The target was Brefeldin A-inhibited guanine nucleotide-exchange protein 1-like.

Target sequence: MVVRCIAQMVNSQARNIRSGWKNIFSVFHLAASDSDKSIVELAFHTTGHVINELYPNHFSIMIDSFQDAVKTLSEFACNSNFPSISMDSISLIKSCADCIHRKPQVCLNLNKYMKLFDL

Starting minibinder: MKKKEKKREKRREKLQKLAQEAKDDIAAALEDLDDDDDDDDETEFLRQMLQELLTILQKILIAQAAA

Computed backbone of the complex, before any changes:
């Protein structure tokens, strides 16, 4: 099962993933509209792990994955088959906004990111 | 009034409330960025990220209203 393999990779090696975040979240985005509870829950839990556990300490992961993660959260939120996941997706969106709104920490990390890419 | 319909309606109301609250918080954060005179690339990137979150919350609220 592709979702299970990708979830294991993210949970064990996320900080070693540099260029595959778009592909990872495209799989979770597809899984978010699935009717199979175990697939939807695994994809959601892994998405939440990236946001809650990796974003505060790994700014490059946030920058590289943010747009795709947000699209994935939108799909979870709109899946009417799993209302608790939909509500938790809103809470994750707010967590992203809270991380961004705490300007001094995000500004410091963003400045380092911009220097790395010579922007 | 069916018990299932009332429970589903309460879940929808809670989801709408959570989404509206998140939207209000993000709108306030955007106002804070707009009040800042710093027009650098860092501030513009933060604004774009917050606007993407706001757009998604609006999409969720529209989908809930259509249901």
């Amino acid at each position: 099962m592709v979702v299970r393999c990708i979830a294991q990779m993210v949970n064990s090696q996320a900080r070693n993933i540099r260029s595959g975040w778009k592909n990872i979240f495209s799989v979770f985005h597809l899984a978010a509209s699935d009717s199979d509870k175990s697939i939807v829950e695994l994809a959601f839990h892994t998405t939440g792990h990236v946001i809650n556990e990796l974003y505060p300490n790994h700014f490059s992961i946030m920058i590289d994955s943010f747009q795709d993660a947000v699209k994935t959260l939108s799909e979870f939120a709109c899946n009417s088959n799993f209302p608790s996941i939909s509500m938790d997706s809103i809470s994750l969106i707010k967590s992203c906004a809270d991380c961004i709104h705490r300007k001094p920490q995000v500004c410091l990390n963003l400045n380092k990111y911009m220097k790395l890419f010579d922007l | 009034m069916k018990k299932k319909e009332k429970k589903r309606e309460k879940r929808r109301e809670k989801l709408q409330k959570l989404a509206q609250e998140a939207k209000d918080d993000i709108a306030a954060a955007l106002e804070d960025l707009d009040d800042d005179d710093d027009d650098d690339d860092e501030t513009e990137f933060l604004r774009q990220m917050l606007q993407e979150l706001l757009t998604i919350l609006q999409k969720i609220l529209i989908a809930q209203a259509a249901a």

Nothing was measured in a lab: every structure and outcome was a computed prediction.

## Position 56

We began with Ile56→Ala in the binder's second helix, where isoleucine lay against the target's Val70 and Ser74. Here's what it did: it raised predicted affinity greatly, and this candidate became the reference. Alanine only grazed those residues, while the binder's first helix gained contacts with the target's Ile90 and Lys94. The smaller side chain probably let the helices settle more comfortably.

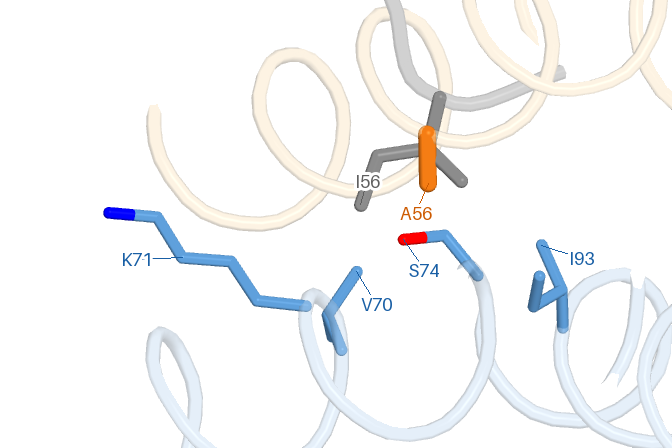
Ile56→Ala near the target's Val70, Ser74 and Ile93, with the old side chain gray, the new one orange and target residues blue. Throughout, dashed lines are the polar contacts of just the one model drawn; some don't hold up in repeat predictions, and the text doesn't count them.

## Positions 29, 42 and 50

Next came Ala29→Lys + Glu42→Asp + Leu50→Tyr. The old residues touched, respectively, the target's His101, Leu108, and Ala97 with Ile100. The modelled hold tightened, and all three were carried forward. Lys29 and Asp42 formed salt bridges with the target's Asp98 and Lys112, while Tyr50 kept leucine's contacts and hydrogen-bonded to the target's His101 backbone. Any of these polar pairings could have helped.

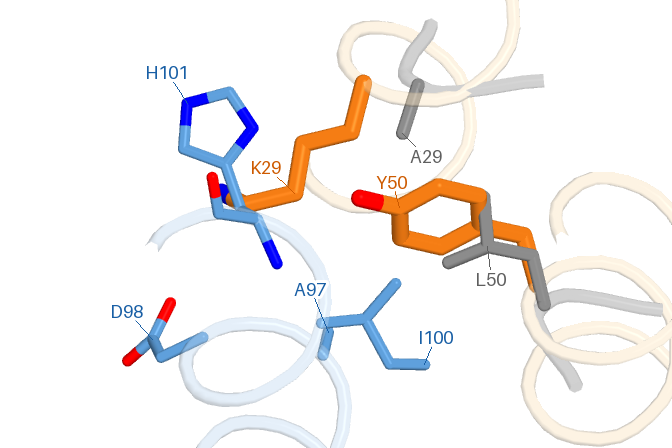
Leu50→Tyr and Ala29→Lys beside the target's Ala97, Asp98, Ile100 and His101.

## Positions 45, 52 and 53

Phe45→Ala + Glu52→Tyr + Leu53→Asp altered the second helix. On the target, Phe45 had covered Ile63, Cys107, Leu108 and Asn111; Glu52 met Phe66 and Val70; and Leu53 nestled among Phe66, Val70, Ile93, Cys96 and Ala97. Predicted binding fell sharply. Tyr52 found a backbone hydrogen bond, but Ala45 touched only the target's Leu110, and Asp53 only its Ile93. Losing an aromatic ring and putting charge into an oily pocket were both plausible costs.

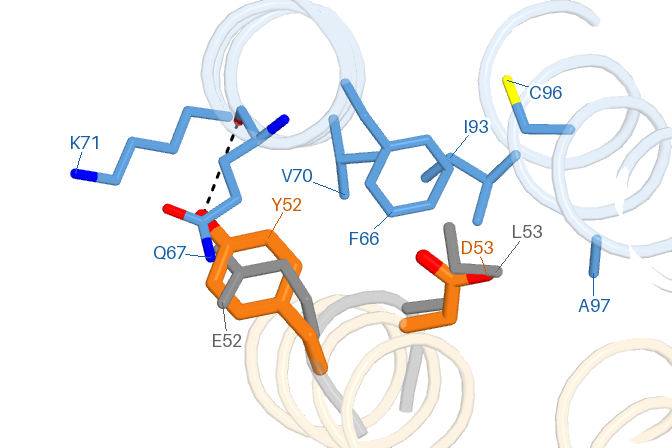
Leu53→Asp and Glu52→Tyr with the target's Phe66, Gln67, Val70 and Ile93.

## Position 46

Leu46→Glu replaced a second-helix leucine resting on the target's Pro104 and Leu108. Predicted affinity was essentially unchanged, so the reference stood. Glutamate touched the target's Ile100 instead, and the binder's Lys29 lost its salt bridge. Neither that bridge nor this leucine seemed indispensable.

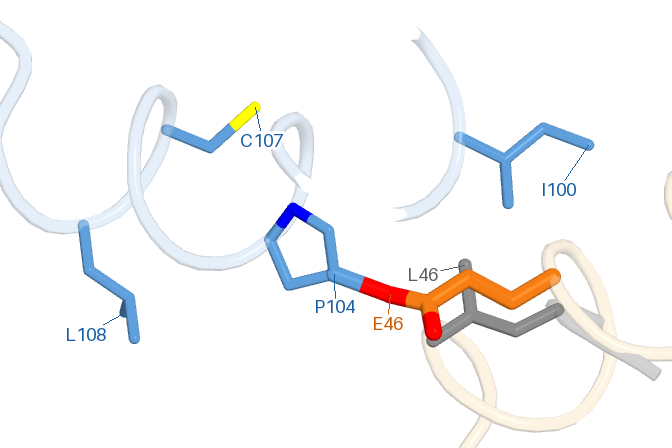
Leu46→Glu near the target's Ile100, Pro104 and Leu108.

## Positions 19, 46 and 52

In Ala19→Trp + Leu46→Ile + Glu52→Gly, the alanine had skimmed the target's Ile90, the leucine met its Pro104 and Leu108, and the glutamate its Phe66 and Val70. The modelled hold stayed about the same, and nothing was kept. Trp19 leaned on the target's Ile90 as the binder's Leu18 left it, Ile46 retained the Leu108 contact, and Gly52 touched almost nothing. Gains and losses may have cancelled.

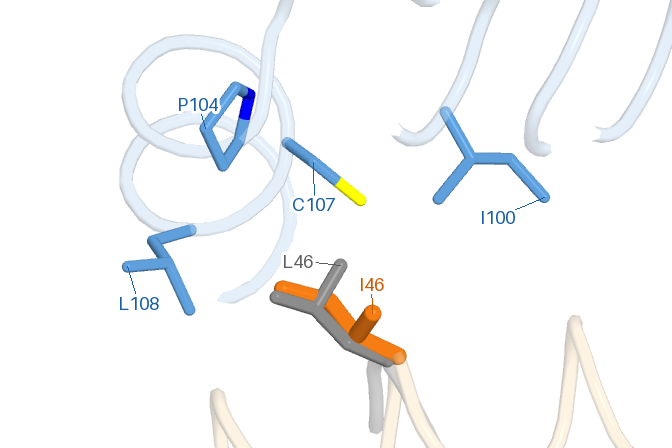
Leu46→Ile near the target's Pro104, Cys107 and Leu108.

## Positions 18, 19, 45 and 53

Leu18→Lys + Ala19→Ile + Phe45→Tyr + Leu53→Arg involved both helices. Leu18 had covered the target's Met87 and Ile90, with Ala19 brushing the latter; Phe45 sat by the target's Ile63 and Leu108, and Leu53 filled the pocket by its Phe66. Predicted binding dropped steeply. No reliable placement emerged, so the new contacts were unknown. I would suspect the charges introduced at two hydrophobic sites, though neither was tested alone.

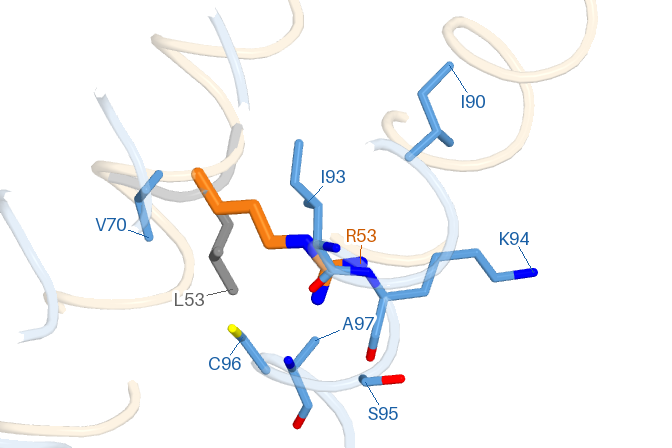
Leu53→Arg near the target's Val70, Ile93, Cys96 and Ala97, with the candidate laid onto the reference's pose.

## Position 25

Asp25→Glu lengthened a first-helix side chain that just reached the target's Lys94. It left predicted affinity about where it was, and was not kept. Glutamate did form a salt bridge with that lysine, but exposed charge pairs compete with water, which may explain the lack of benefit.

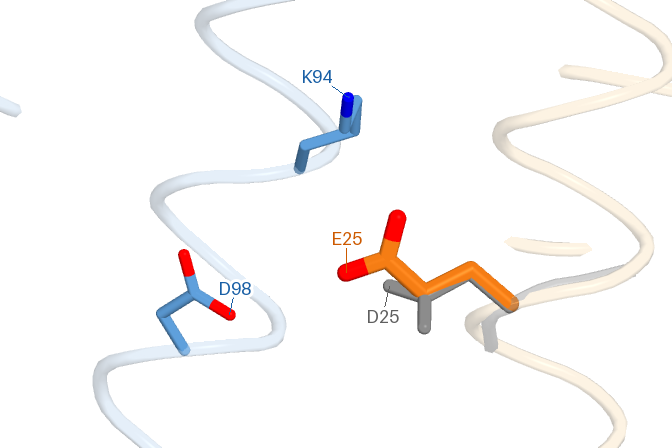
Asp25→Glu beside the target's Lys94 and Asp98.

## Positions 42, 50, 52 and 57

Then came Asp42→Thr + Tyr50→Met + Glu52→Leu + Leu57→Asn. On the target, Asp42 had paired with Lys112, Tyr50 met Ala97, Ile100 and His101, Glu52 touched Phe66 and Val70, and Leu57 touched Ile93. The modelled hold loosened greatly. The binder shifted: Thr42 moved to the target's Ile100 and Leu52 to its Val70, Lys71 and Ser74, while Met50 and Asn57 had no lasting partners. Several supports had probably gone at once.

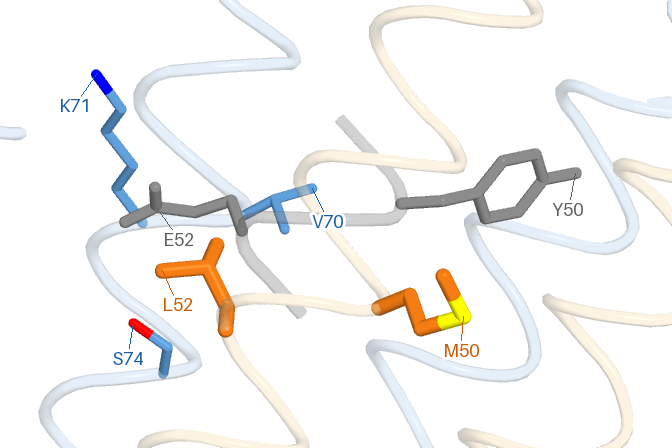
Glu52→Leu and Tyr50→Met with the target's Val70, Lys71 and Ser74, the old binder laid onto the new pose.

## Positions 22, 52, 57 and 60

Ala22→Met + Glu52→Tyr + Leu57→Ile + Ile60→Leu changed residues that touched, in order, the target's Lys94, Phe66 and Val70, Ile93, and Ser74 and Ala77. Predicted binding went far down. The candidate had no dependable pose, leaving no contacts to explain the loss. Added bulk or altered branching might have spoiled the fit, since even leucine and isoleucine differ in shape.

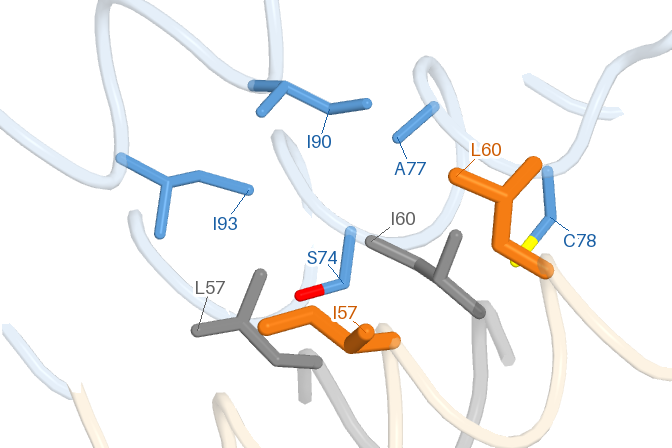
Ile60→Leu and Leu57→Ile near the target's Ser74, Ala77, Ile90 and Ile93.

## Positions 14, 38, 59 and 64

Lys14→Ala + Asp38→Leu + Lys59→Arg + Gln64→His worked around the edges. Lys14 had touched the target's Met87, the loop's Asp38 had no stable partner, Lys59 paired with the target's Glu75, and Gln64 grazed its Ala77. Together they raised predicted affinity, giving a new reference.

Ala14 largely withdrew, while Leu38 reached the target's Leu108. Arg59 kept the salt bridge and added a hydrogen bond to the target's Ser74, and His64 bonded to its Ala77 backbone. The wider footprint probably helped, though no single substitution could take credit.

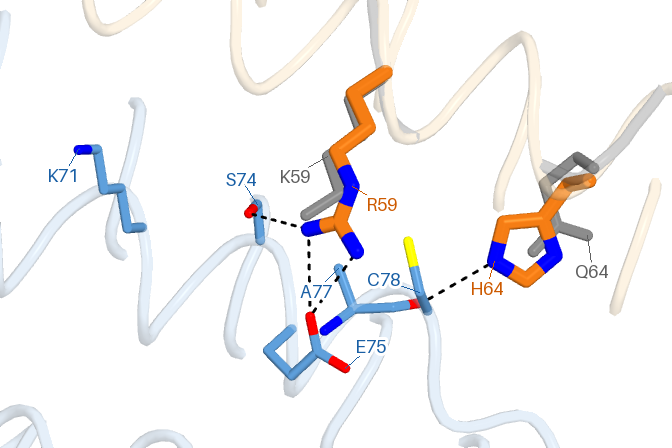
Lys59→Arg and Gln64→His beside the target's Ser74, Glu75 and Ala77.

## Positions 18, 22, 25 and 53

In Leu18→Asn + Ala22→Ile + Asp25→Ser + Leu53→Pro, Leu18 had covered the target's Met87 and Ile90, Ala22 skimmed its Ile90 and Lys94, Asp25 paired with that lysine, and Leu53 occupied the hydrophobic pocket. The modelled hold hardly changed, and the reference stayed.

On the target, Asn18 kept Met87, Ile22 pressed against Ile90 and Lys94, Ser25 lost touch, and Pro53 kept Phe66 and Ala97. Proline usually disrupts helices, and the contacts did not fully explain this tolerance. Perhaps being uncharged mattered, or Ile22 compensated.

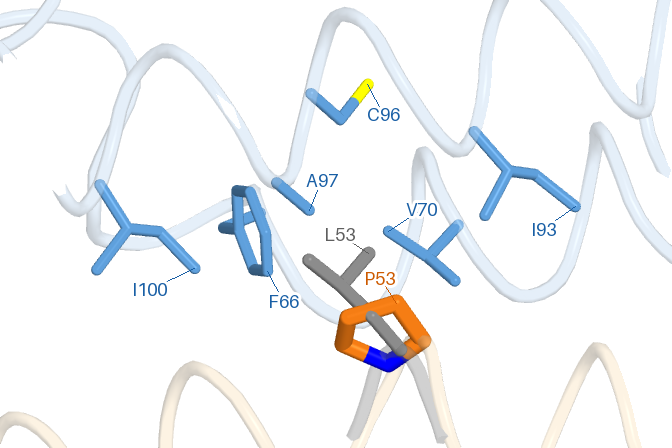
Leu53→Pro among the target's Phe66, Val70, Ile93, Cys96 and Ala97.

## Positions 22, 40 and 63

With Ala22→Val + Asp40→Thr + Ala63→Val, we replaced an alanine grazing the target's Ile90 and Lys94, a loop aspartate without a regular partner, and an alanine on the target's Cys78. Predicted binding went up, and this candidate became the reference. Val22 sat firmly against both neighbours, Val63 kept the cysteine contact, and Thr40 remained unengaged. The binder's Leu38 and Leu46 also reached the target's Pro104. Modest extra bulk may have filled spare room.

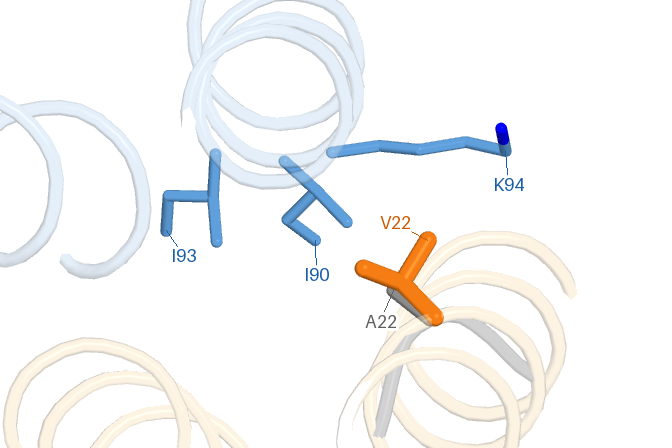
Ala22→Val beside the target's Ile90, Ile93 and Lys94.

## Positions 15, 38 and 56

Leu15→Ala + Leu38→Phe + Ala56→Ile came next. On the target, Leu15 had spanned Ser86, Met87 and Ile90; Leu38 lay on Pro104, Gln105 and Leu108; and Ala56 brushed Val70, Ser74 and Ile93. The combination lowered predicted affinity. Ala15 kept only the methionine contact, Phe38 disengaged, and Ile56 pressed on all three neighbours. Lost leucine contacts could have hurt, as could restoring the isoleucine whose removal had helped earlier.

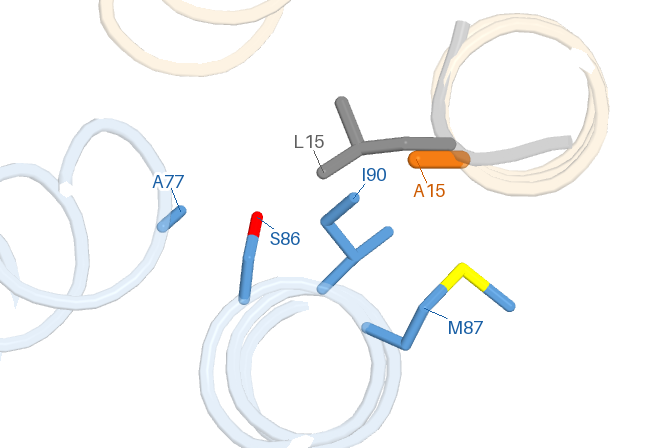
Leu15→Ala near the target's Ser86, Met87 and Ile90.

## Positions 29, 52, 57 and 59

Lys29→Thr + Glu52→His + Leu57→Ile + Arg59→Tyr replaced the partners of the target's Asp98, Phe66, Ile93 and Glu75, respectively. The modelled hold loosened. Thr29 lost contact, His52 added the target's Gln67, Ile57 switched to its Ile90, and Tyr59 offered its Glu75 a hydrogen bond in place of a salt bridge. Removing two positive charges opposite acidic residues may have contributed, as may the binder's Leu38 slipping off the target's Pro104 and Leu108.

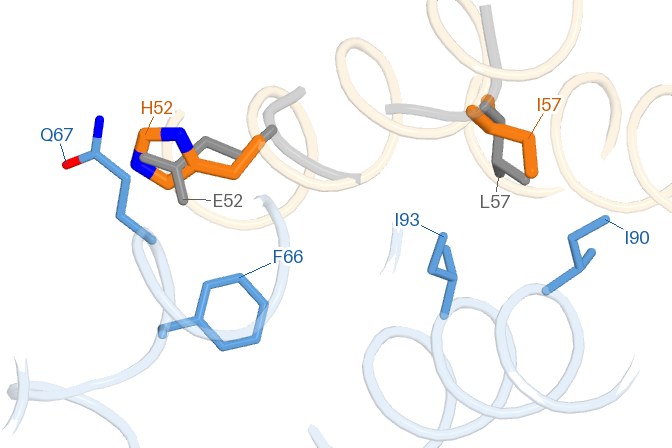
Glu52→His and Leu57→Ile with the target's Phe66, Gln67, Ile90 and Ile93.

## Positions 25, 46 and 60

Before Asp25→Gln + Leu46→Met + Ile60→His, the aspartate sat near the target's like-charged Asp98, the leucine on its Pro104 and Leu108, and the isoleucine against its Ser74, Ala77 and Ile90. Predicted binding fell a long way. Gln25 grazed the target's Lys94, Met46 moved to its Ile100, and His60 hydrogen-bonded to its Ala77 backbone. Since positions 25 and 46 had tolerated other changes, the likeliest cause was a polar ring at the largely nonpolar site of position 60.

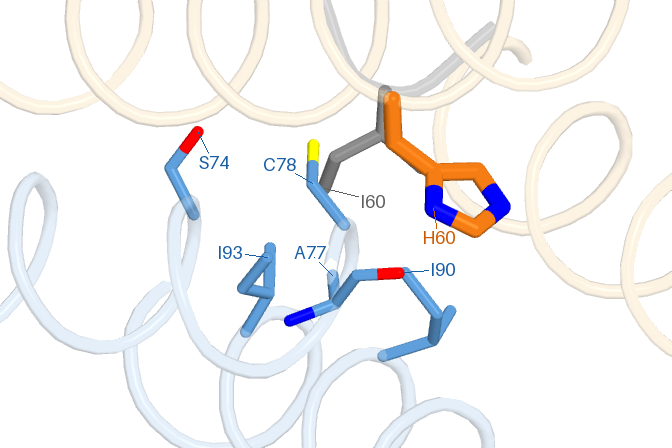
Ile60→His among the target's Ser74, Ala77, Cys78 and Ile90.

## Positions 2, 15, 40 and 50

In Lys2→Ser + Leu15→Ile + Thr40→Ser + Tyr50→Phe, the lysine and threonine had no consistent partners. Leu15 covered the target's Ser86, Met87 and Ile90, and Tyr50 bonded to its His101 backbone. Predicted affinity stayed level, and nothing was adopted. Both serines remained free, Ile15 traded the target's Ile90 for Pro83, and Phe50 lay against its Ala97, Ile100 and His101. Tyrosine's hydroxyl therefore seemed dispensable.

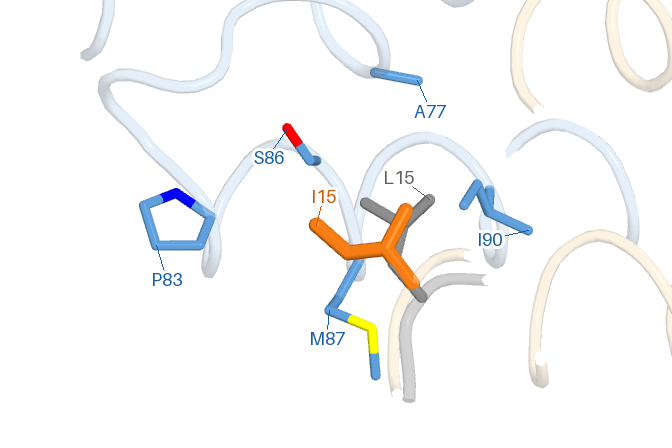
Leu15→Ile near the target's Pro83, Ser86, Met87 and Ile90.

## Position 45

Phe45→Arg replaced the ring lying across the target's Ile63, Leu108 and Asn111. With it, the modelled hold loosened. Arginine still touched the target's Ile63 and hydrogen-bonded to its backbone, but left the other two, and the binder's Leu46 also lost the target's Leu108. One hydrogen bond apparently could not replace broad nonpolar contact.

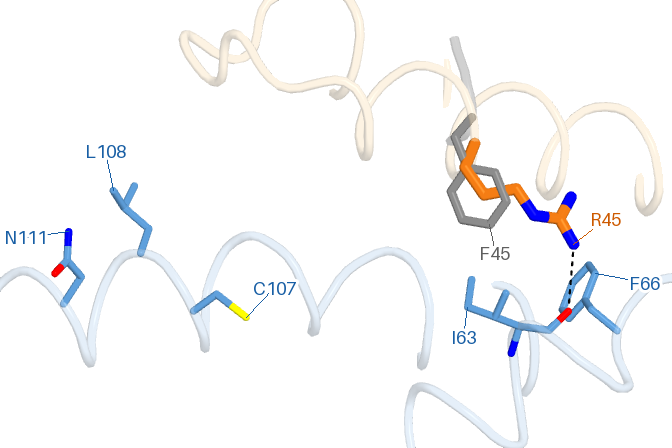
Phe45→Arg near the target's Ile63, Leu108 and Asn111.

## What the predictions favored

The best design was the reference established by Ala22→Val + Asp40→Thr + Ala63→Val. It also carried Ile56→Ala, Ala29→Lys + Glu42→Asp + Leu50→Tyr, and Lys14→Ala + Asp38→Leu + Lys59→Arg + Gln64→His. Its modelled interface was confident, and its predicted binding far exceeded the starting design's.

Final sequence: MKKKEKKREKRREALQKLAQEVKDDIAAKLEDLDDDDLDTDDTEFLRQMYQELLTALQRILIVHAAA

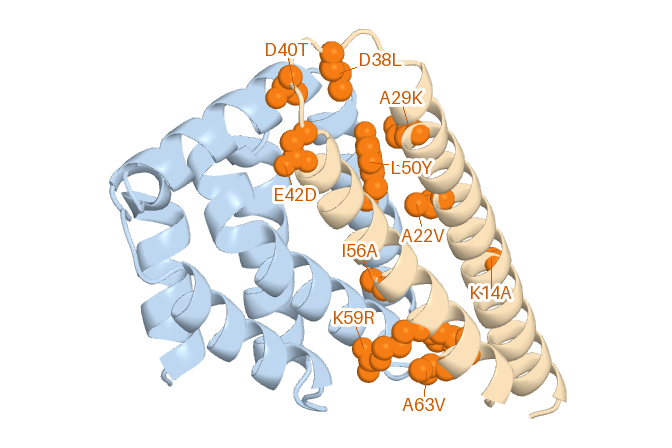
The final complex, with the target pale blue, the binder pale orange and side chains that differ from the start as orange spheres.

The predictions favored a well-fitted hydrophobic face along the binder's second helix: Phe45 over the target's Ile63 and Leu108, Met49 and an aromatic residue at 50 by its Ile100, Leu53 in the pocket by its Phe66, Leu57 on its Ile93, and Ile60 between its Ala77 and Ile90. Position 56 did better small, the only gain traced to one substitution.

On the first helix, they favored leucine or isoleucine at 15 by the target's Met87, and a compact valine at 22 by its Ile90. Around this core, the best design placed Leu38 on the target's Leu108, Lys29 and Arg59 opposite its Asp98 and Glu75, and His64 at its Ala77 backbone. Positions 25 and 46 were more forgiving.

The things to avoid were charge at 45 or 53, bulk at 56, large rings or leucine at 52, and replacements for Leu57 or Ile60, although most of these warnings came from combined substitutions. Overall, the predictions favored close nonpolar fit first, with polar pairings around it.